Researcher: The target is a DMP19 family protein from Luteimonas sp. MC1828: MQDQSQSKDVVAPAYERLALIGGDPLDLDEPFRTVVLADTALGLIGNGGFEYFFESDFPGRPDYSDFAAAFENLGLAYLADGLRELVALFPFQAPHQERERRLIFLASPSSDFGSAASRLNERVWQDSSIDERLQAYGAAA

The starting nanobody, numbered sequentially along its chain, is: QVQLVESGGGLVQAEGSLRLSCLVSGDVSSNKMMGWYRQAPGKQREFVARIVGNGKTYYADSVRGRFTISKDNSKKTLYLQMGSLQPEDTAVYYCRLYGYGSYWGQGTQVTVSS

Predicted starting complex, target first:
Amino acid sequence: MQDQSQSKDVVAPAYERLALIGGDPLDLDEPFRTVVLADTALGLIGNGGFEYFFESDFPGRPDYSDFAAAFENLGLAYLADGLRELVALFPFQAPHQERERRLIFLASPSSDFGSAASRLNERVWQDSSIDERLQAYGAAA
Amino acid sequence: QVQLVESGGGLVQAEGSLRLSCLVSGDVSSNKMMGWYRQAPGKQREFVARIVGNGKTYYADSVRGRFTISKDNSKKTLYLQMGSLQPEDTAVYYCRLYGYGSYWGQGTQVTVSS
């Protein structure tokens, strides 16, 4: 069934909602929470890979499991699983809260991390379904 | 505020070529991931091509070898060079900027006559 494309965009309204509630994505209800978390992560990954995503900090300091859950909500199980694998390769606890330690590790990562990140980057970069999944999730939920 | 404006569409004969442009206005990093999508009448919008921050490019199978995505960061412009055009390439073509409130352009019509 055809709809007007601008009235069906789910991303801009989700960020508008985020601003209205004070900027913490973990305070968002679904579908806005998933849309914001996934769109933010996918944009960073597209700009510089998972390496760039991990260099970033986010309002509310969501755990990486919050991003993994957002990917699973979109049906992107491989991305959620890959994110969990990469997180497990940090040699310290709670990497989402440890910016300085993350940046030191990312400057010279283990070979396992580098290989896994490279493979996951390539797969997500080639994934033609991402926009469709994001828009469908925001529209249906 | 970011805006995307597509241009360069039009009517072309089969086997012809067109170059689409997408001008990005606003305060945007030059290394942002961008893409082209298209929507033919009665069909869902479909992926055409993507260029990521490190310059790597990816294409739908239906256009691989015929279309080339590129960008000029100094002009803040994304391009789609379309060659060997066929009637099934007829669609409205949309530019996409990813991340932090992802943006779409309003589209430019491409019509390929046999």

Modeller: All structures and binding changes here are computer predictions, not laboratory measurements.

Researcher: The binder's Arg50, in CDR2, hydrogen-bonds to the target backbone at Trp125 and Asp127. What does Arg50→Tyr do?

Modeller: It underperforms in silico, with no reliable binding pose. Tyrosine probably cannot replace arginine's several hydrogen-bond donors.

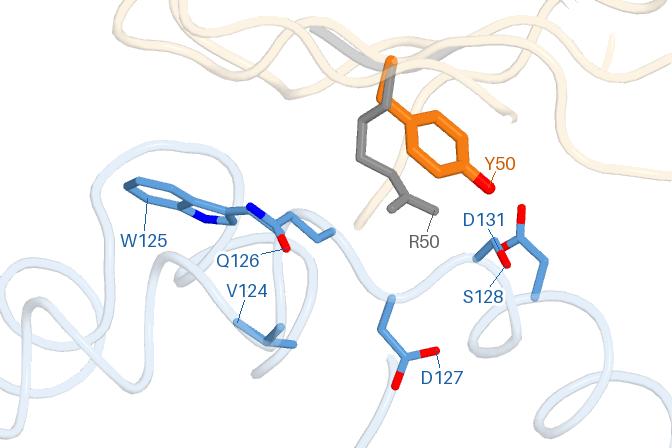
Arg50→Tyr overlaid on the parent pose near target Trp125 and Asp127, with the old side chain gray, the new orange and the target blue. Dashes in these pictures mark polar contacts in a single prediction; some don't hold up in repeat predictions, and the text doesn't count them.

Researcher: And Arg50→Asn, at those same backbone contacts?

Modeller: This is expected to hurt, and its placement is uncertain. Asparagine can donate hydrogen bonds but may be too short to reach.

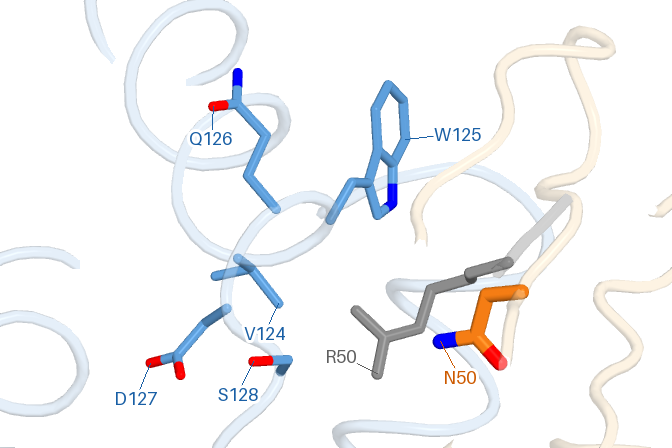
Arg50→Asn beside target Trp125 and Asp127.

Researcher: In CDR3, Tyr98 rests against the target's Asp131 and hydrogen-bonds to it. What about Tyr98→Thr?

Modeller: Predicted binding is about unchanged, so the parent sequence stays. Threonine only grazes target Gly43, and the binder's Tyr37 also loses its bond to Asp131. A new hydrogen bond from binder Ser102 to target Asp9 may compensate.

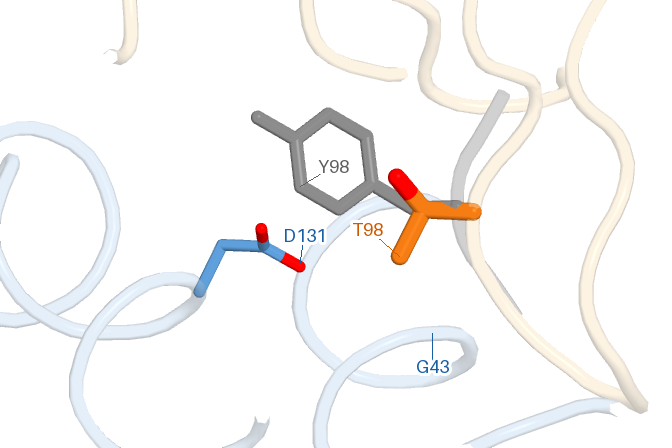
Tyr98→Thr with target Gly43 and Asp131.

Researcher: Asn31 in CDR1 just brushes the target's Asn47. How does Asn31→Ile fare?

Modeller: The mutant underperforms in silico and has no dependable pose. So light a contact doesn't explain the loss.

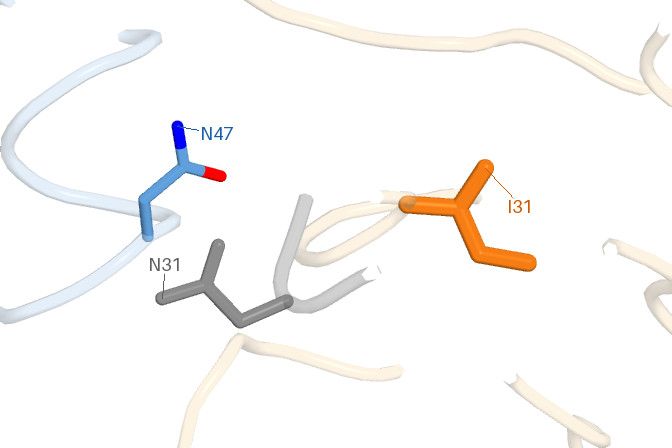
Asn31→Ile overlaid on the parent pose near target Asn47.

Researcher: Lys56→Phe changes a CDR2 residue that forms a salt bridge with the target's Glu122. What happens?

Modeller: It is expected to hurt. No clear pose emerges, plausibly because a neutral ring cannot pair with glutamate's charge.

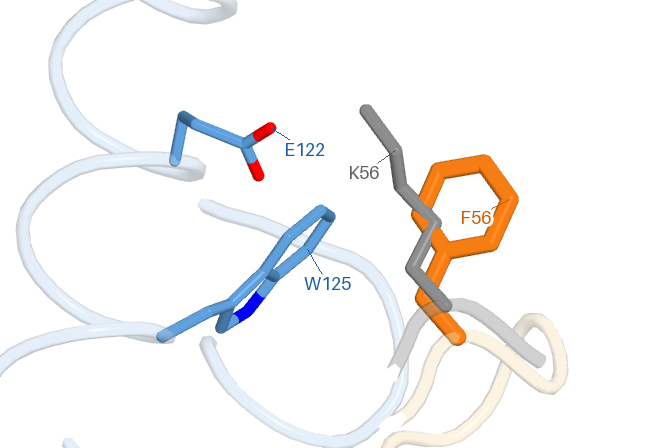
Lys56→Phe near target Glu122 and Trp125.

Researcher: What about Arg50→Met, opposite the backbone of target Trp125 and Asp127?

Modeller: Methionine underperforms in silico, leaving the docking uncertain. It is long and flexible but donates no side-chain hydrogen bonds, suggesting that reach alone is insufficient.

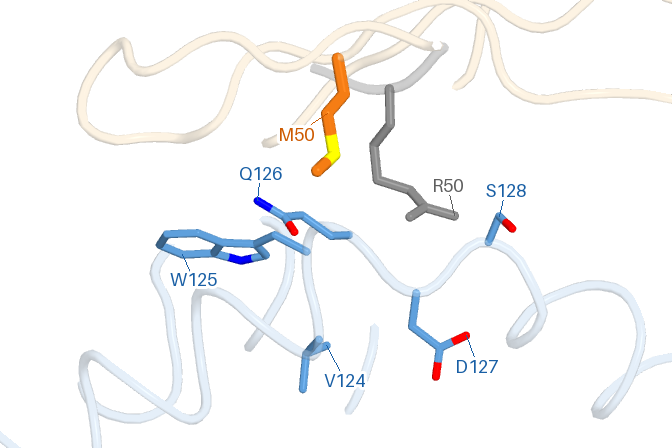
Arg50→Met beside target Trp125 and Asp127.

Researcher: Gly53 in CDR2 makes a backbone-to-backbone hydrogen bond with the target's Gly46. And Gly53→Pro?

Modeller: That mutation is expected to hurt, and gives no trustworthy pose. Proline lacks an amide hydrogen and restricts the backbone, either of which could disrupt this close approach.

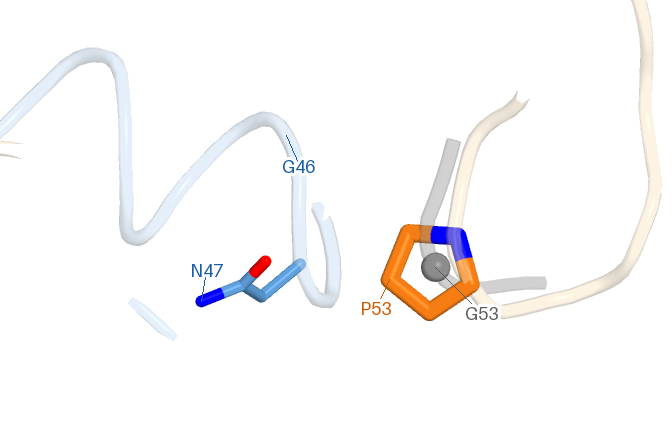
Gly53→Pro overlaid on the parent pose near target Gly46 and Asn47.

Researcher: Tyr58, also in CDR2, hydrogen-bonds to target Glu122 and lies against Trp125 and Gln126. What does Tyr58→Ser do?

Modeller: It outperforms in silico and becomes the parent sequence. The pose shifts, with serine touching Gln126. The binder's Met33, Arg45 and Phe47 gain contacts with target Leu42, Asp9 and Asp131, respectively. Meanwhile, Asp131 loses its packing with binder Tyr37 and Tyr98 and its salt bridge with Arg96. Removing the ring may let the nanobody settle more favorably.

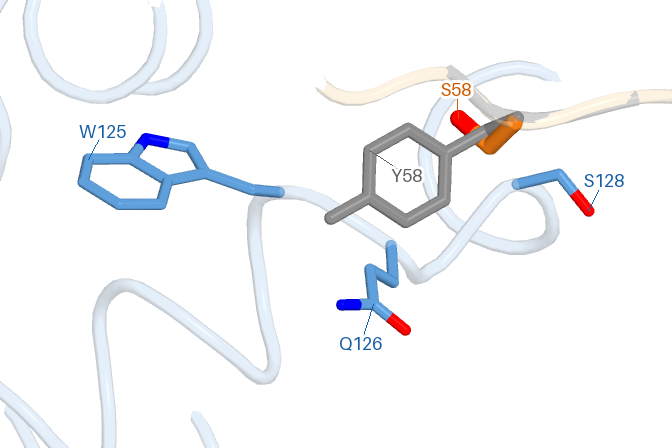
Tyr58→Ser near target Trp125, Gln126 and Ser128, with the old binder overlaid on the new pose.

Researcher: The binder's Tyr98 now touches target Leu42 and still hydrogen-bonds to Asp131. How about Tyr98→Val?

Modeller: It underperforms badly in silico, without a reliable pose. Valine loses both reach and a hydroxyl. Similarly sized threonine was tolerated, so polarity may matter, but the different parent sequences cloud that comparison.

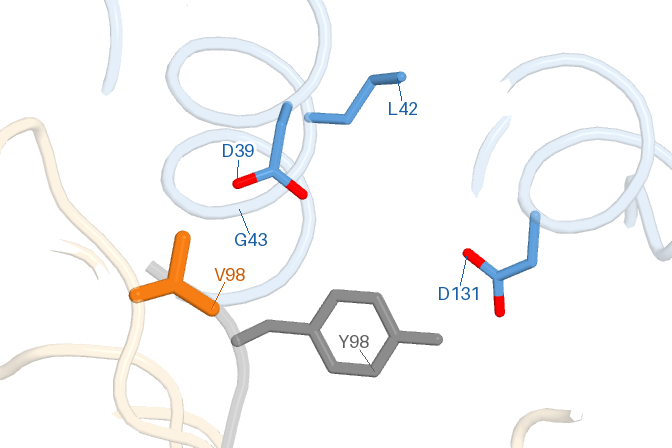
Tyr98→Val near target Leu42 and Asp131.

Researcher: Val52 in CDR2 nestles against the target's Gly46 and Trp125. What of Val52→Phe?

Modeller: This is expected to hurt greatly. The pose becomes uncertain, perhaps because the ring overfills a space that suits valine.

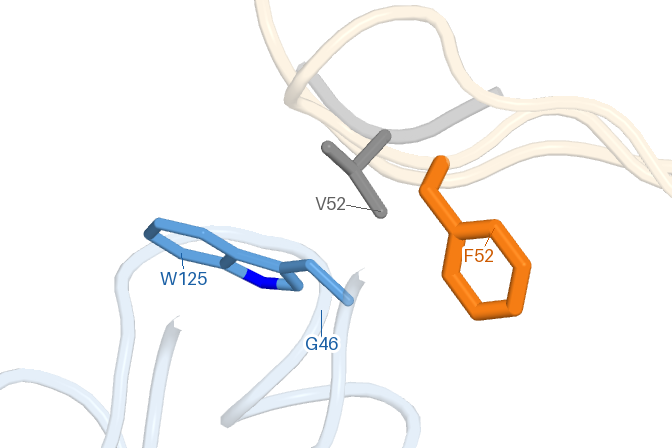
Val52→Phe with target Gly46 and Trp125.

Researcher: Gly101 in CDR3 lightly touches the target's Tyr15 and Asp39. What happens with Gly101→Thr?

Modeller: The mutant far outperforms the parent sequence in silico and replaces it, keeping Ser58. Threonine itself makes no consistent target contact. Elsewhere, binder Arg45 gains a backbone hydrogen bond with target Lys8 and a salt bridge with Asp9, while binder Tyr100 meets target Phe58. The binder's Tyr37 loses its bond to Asp131, and Lys56 and Tyr98 lose packing against Glu122 and Leu42, respectively. The benefit seems indirect, perhaps from restraining the loop.

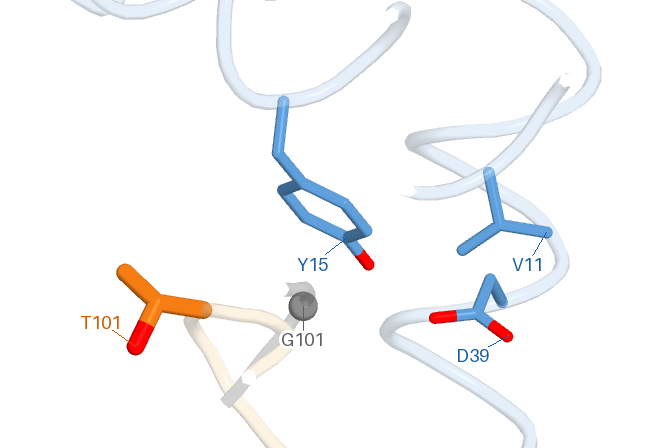
Gly101→Thr near target Val11, Tyr15 and Asp39.

Researcher: The binder's Ser58 now hydrogen-bonds to the target backbone at Gln126 and Ser128. What does the reversal, Ser58→Tyr, do?

Modeller: It is expected to hurt substantially, and no dependable pose remains. Tyrosine is probably too bulky to sit so near that backbone.

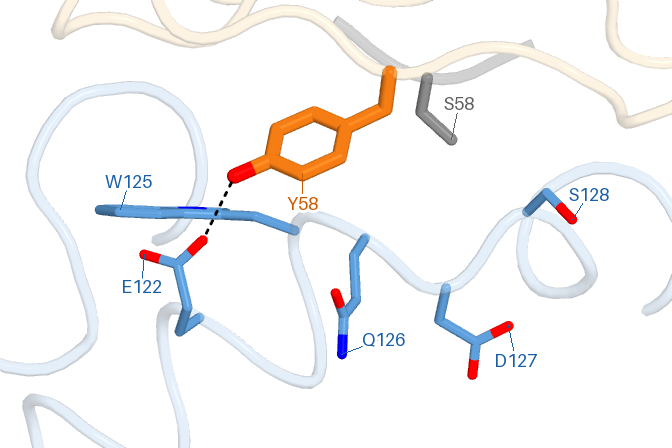
Ser58→Tyr near target Gln126 and Ser128.

Researcher: Met33 in CDR1 lies against target Leu42 and Gly46, and its backbone hydrogen-bonds to Asn47. And Met33→Gln?

Modeller: Glutamine underperforms by a wide margin in silico, with uncertain docking. It could keep the backbone bond, so the likelier problem is a polar amide on a nonpolar patch.

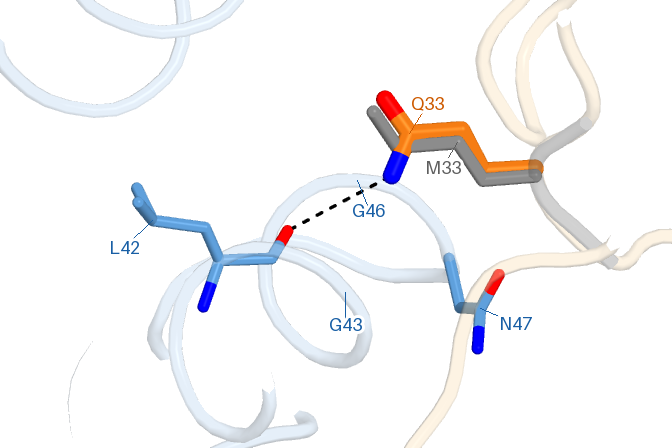
Met33→Gln near target Leu42, Gly46 and Asn47.

Researcher: What about Ser58→Leu, where serine bonds to the backbone of target Gln126 and Ser128?

Modeller: This is expected to hurt a great deal, and no pose is convincing. Leucine adds bulk and has no hydroxyl. Together with tyrosine, it suggests the site prefers something small and polar.

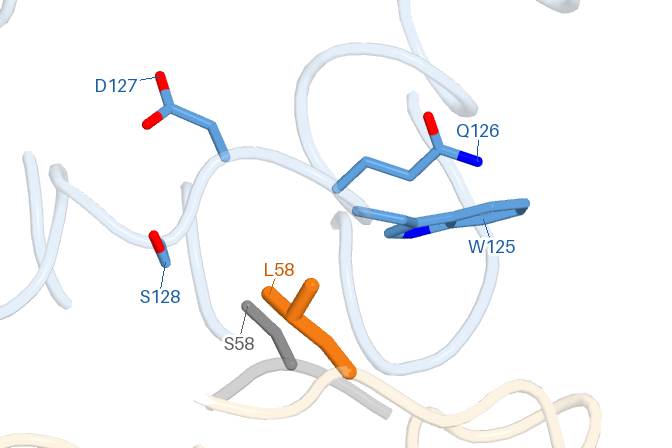
Ser58→Leu near target Gln126 and Ser128.

Researcher: The binder's Arg50 now bonds to the target backbone at Val124, Trp125 and Asp127, and sits against Asp131 in a salt bridge. How does Arg50→Tyr fare in this parent sequence?

Modeller: It underperforms severely in silico and cannot be placed reliably. Like asparagine and methionine, tyrosine presumably lacks arginine's combination of reach, charge and multiple donors.

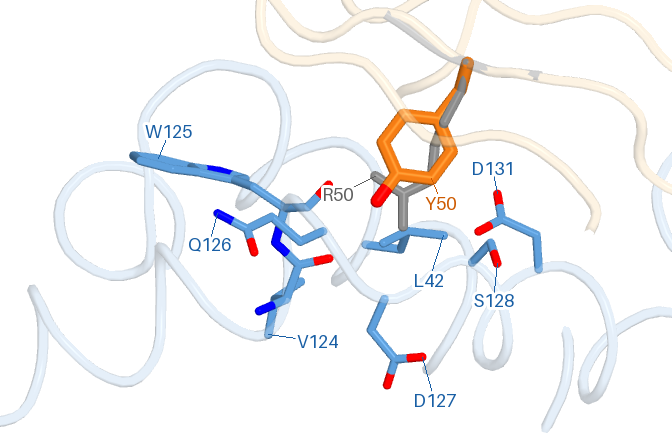
Arg50→Tyr overlaid on the parent pose near target Val124, Trp125, Asp127 and Asp131.

Researcher: Asn54 in CDR2 makes only glancing contact with the target's Trp125. What does Asn54→Ile do?

Modeller: It is expected to hurt markedly, leaving the pose unresolved. The contacts don't explain this, though a branched side chain might strain the loop.

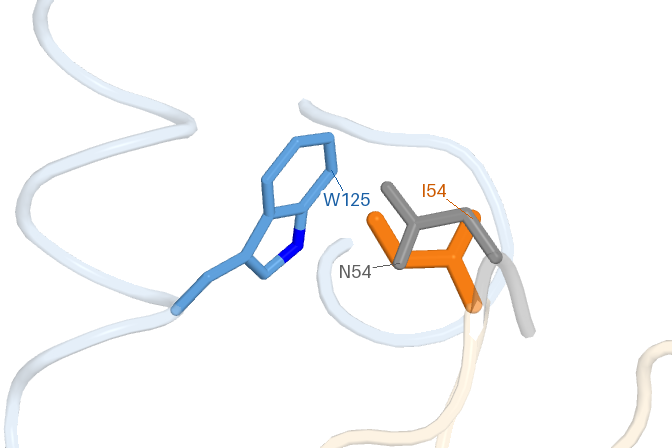
Asn54→Ile near target Trp125.

Researcher: Which design comes out best overall?

Modeller: The one carrying Tyr58→Ser and Gly101→Thr. It far outperforms the start in silico, with a confidently predicted interface: QVQLVESGGGLVQAEGSLRLSCLVSGDVSSNKMMGWYRQAPGKQREFVARIVGNGKTSYADSVRGRFTISKDNSKKTLYLQMGSLQPEDTAVYYCRLYGYTSYWGQGTQVTVSS

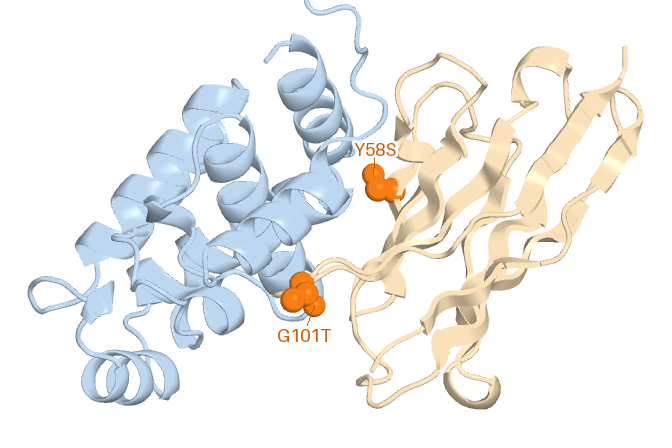
The final complex, with the target pale blue, the binder pale orange and the side chains of Ser58 and Thr101 as orange spheres.

Researcher: What does this target want from a binder?

Modeller: The predictions favor positive side chains facing its acidic residues: binder Arg50 at Asp131 and the nearby backbone, and Lys56 at Glu122. Arg45 at Asp9 and Arg96 at Asp39 fit that pattern, though neither is tested by mutation.

The target's Leu42, Gly46 and Trp125 appear to want snug nonpolar partners, supplied by binder Met33 and Val52, with Gly53 allowing a backbone bond. Binder position 58 favors small, polar serine, and position 101 favors threonine over glycine, apparently indirectly. Tyr98 bonds to target Asp131, although threonine is tolerated there in the starting design.

The predictions argue against replacing the binder's Arg50, removing the charge at 56, adding bulk at 52 or 58, or using glutamine at 33, proline at 53 or valine at 98. They also disfavor isoleucine at 31 and 54, even though both positions scarcely contact the target.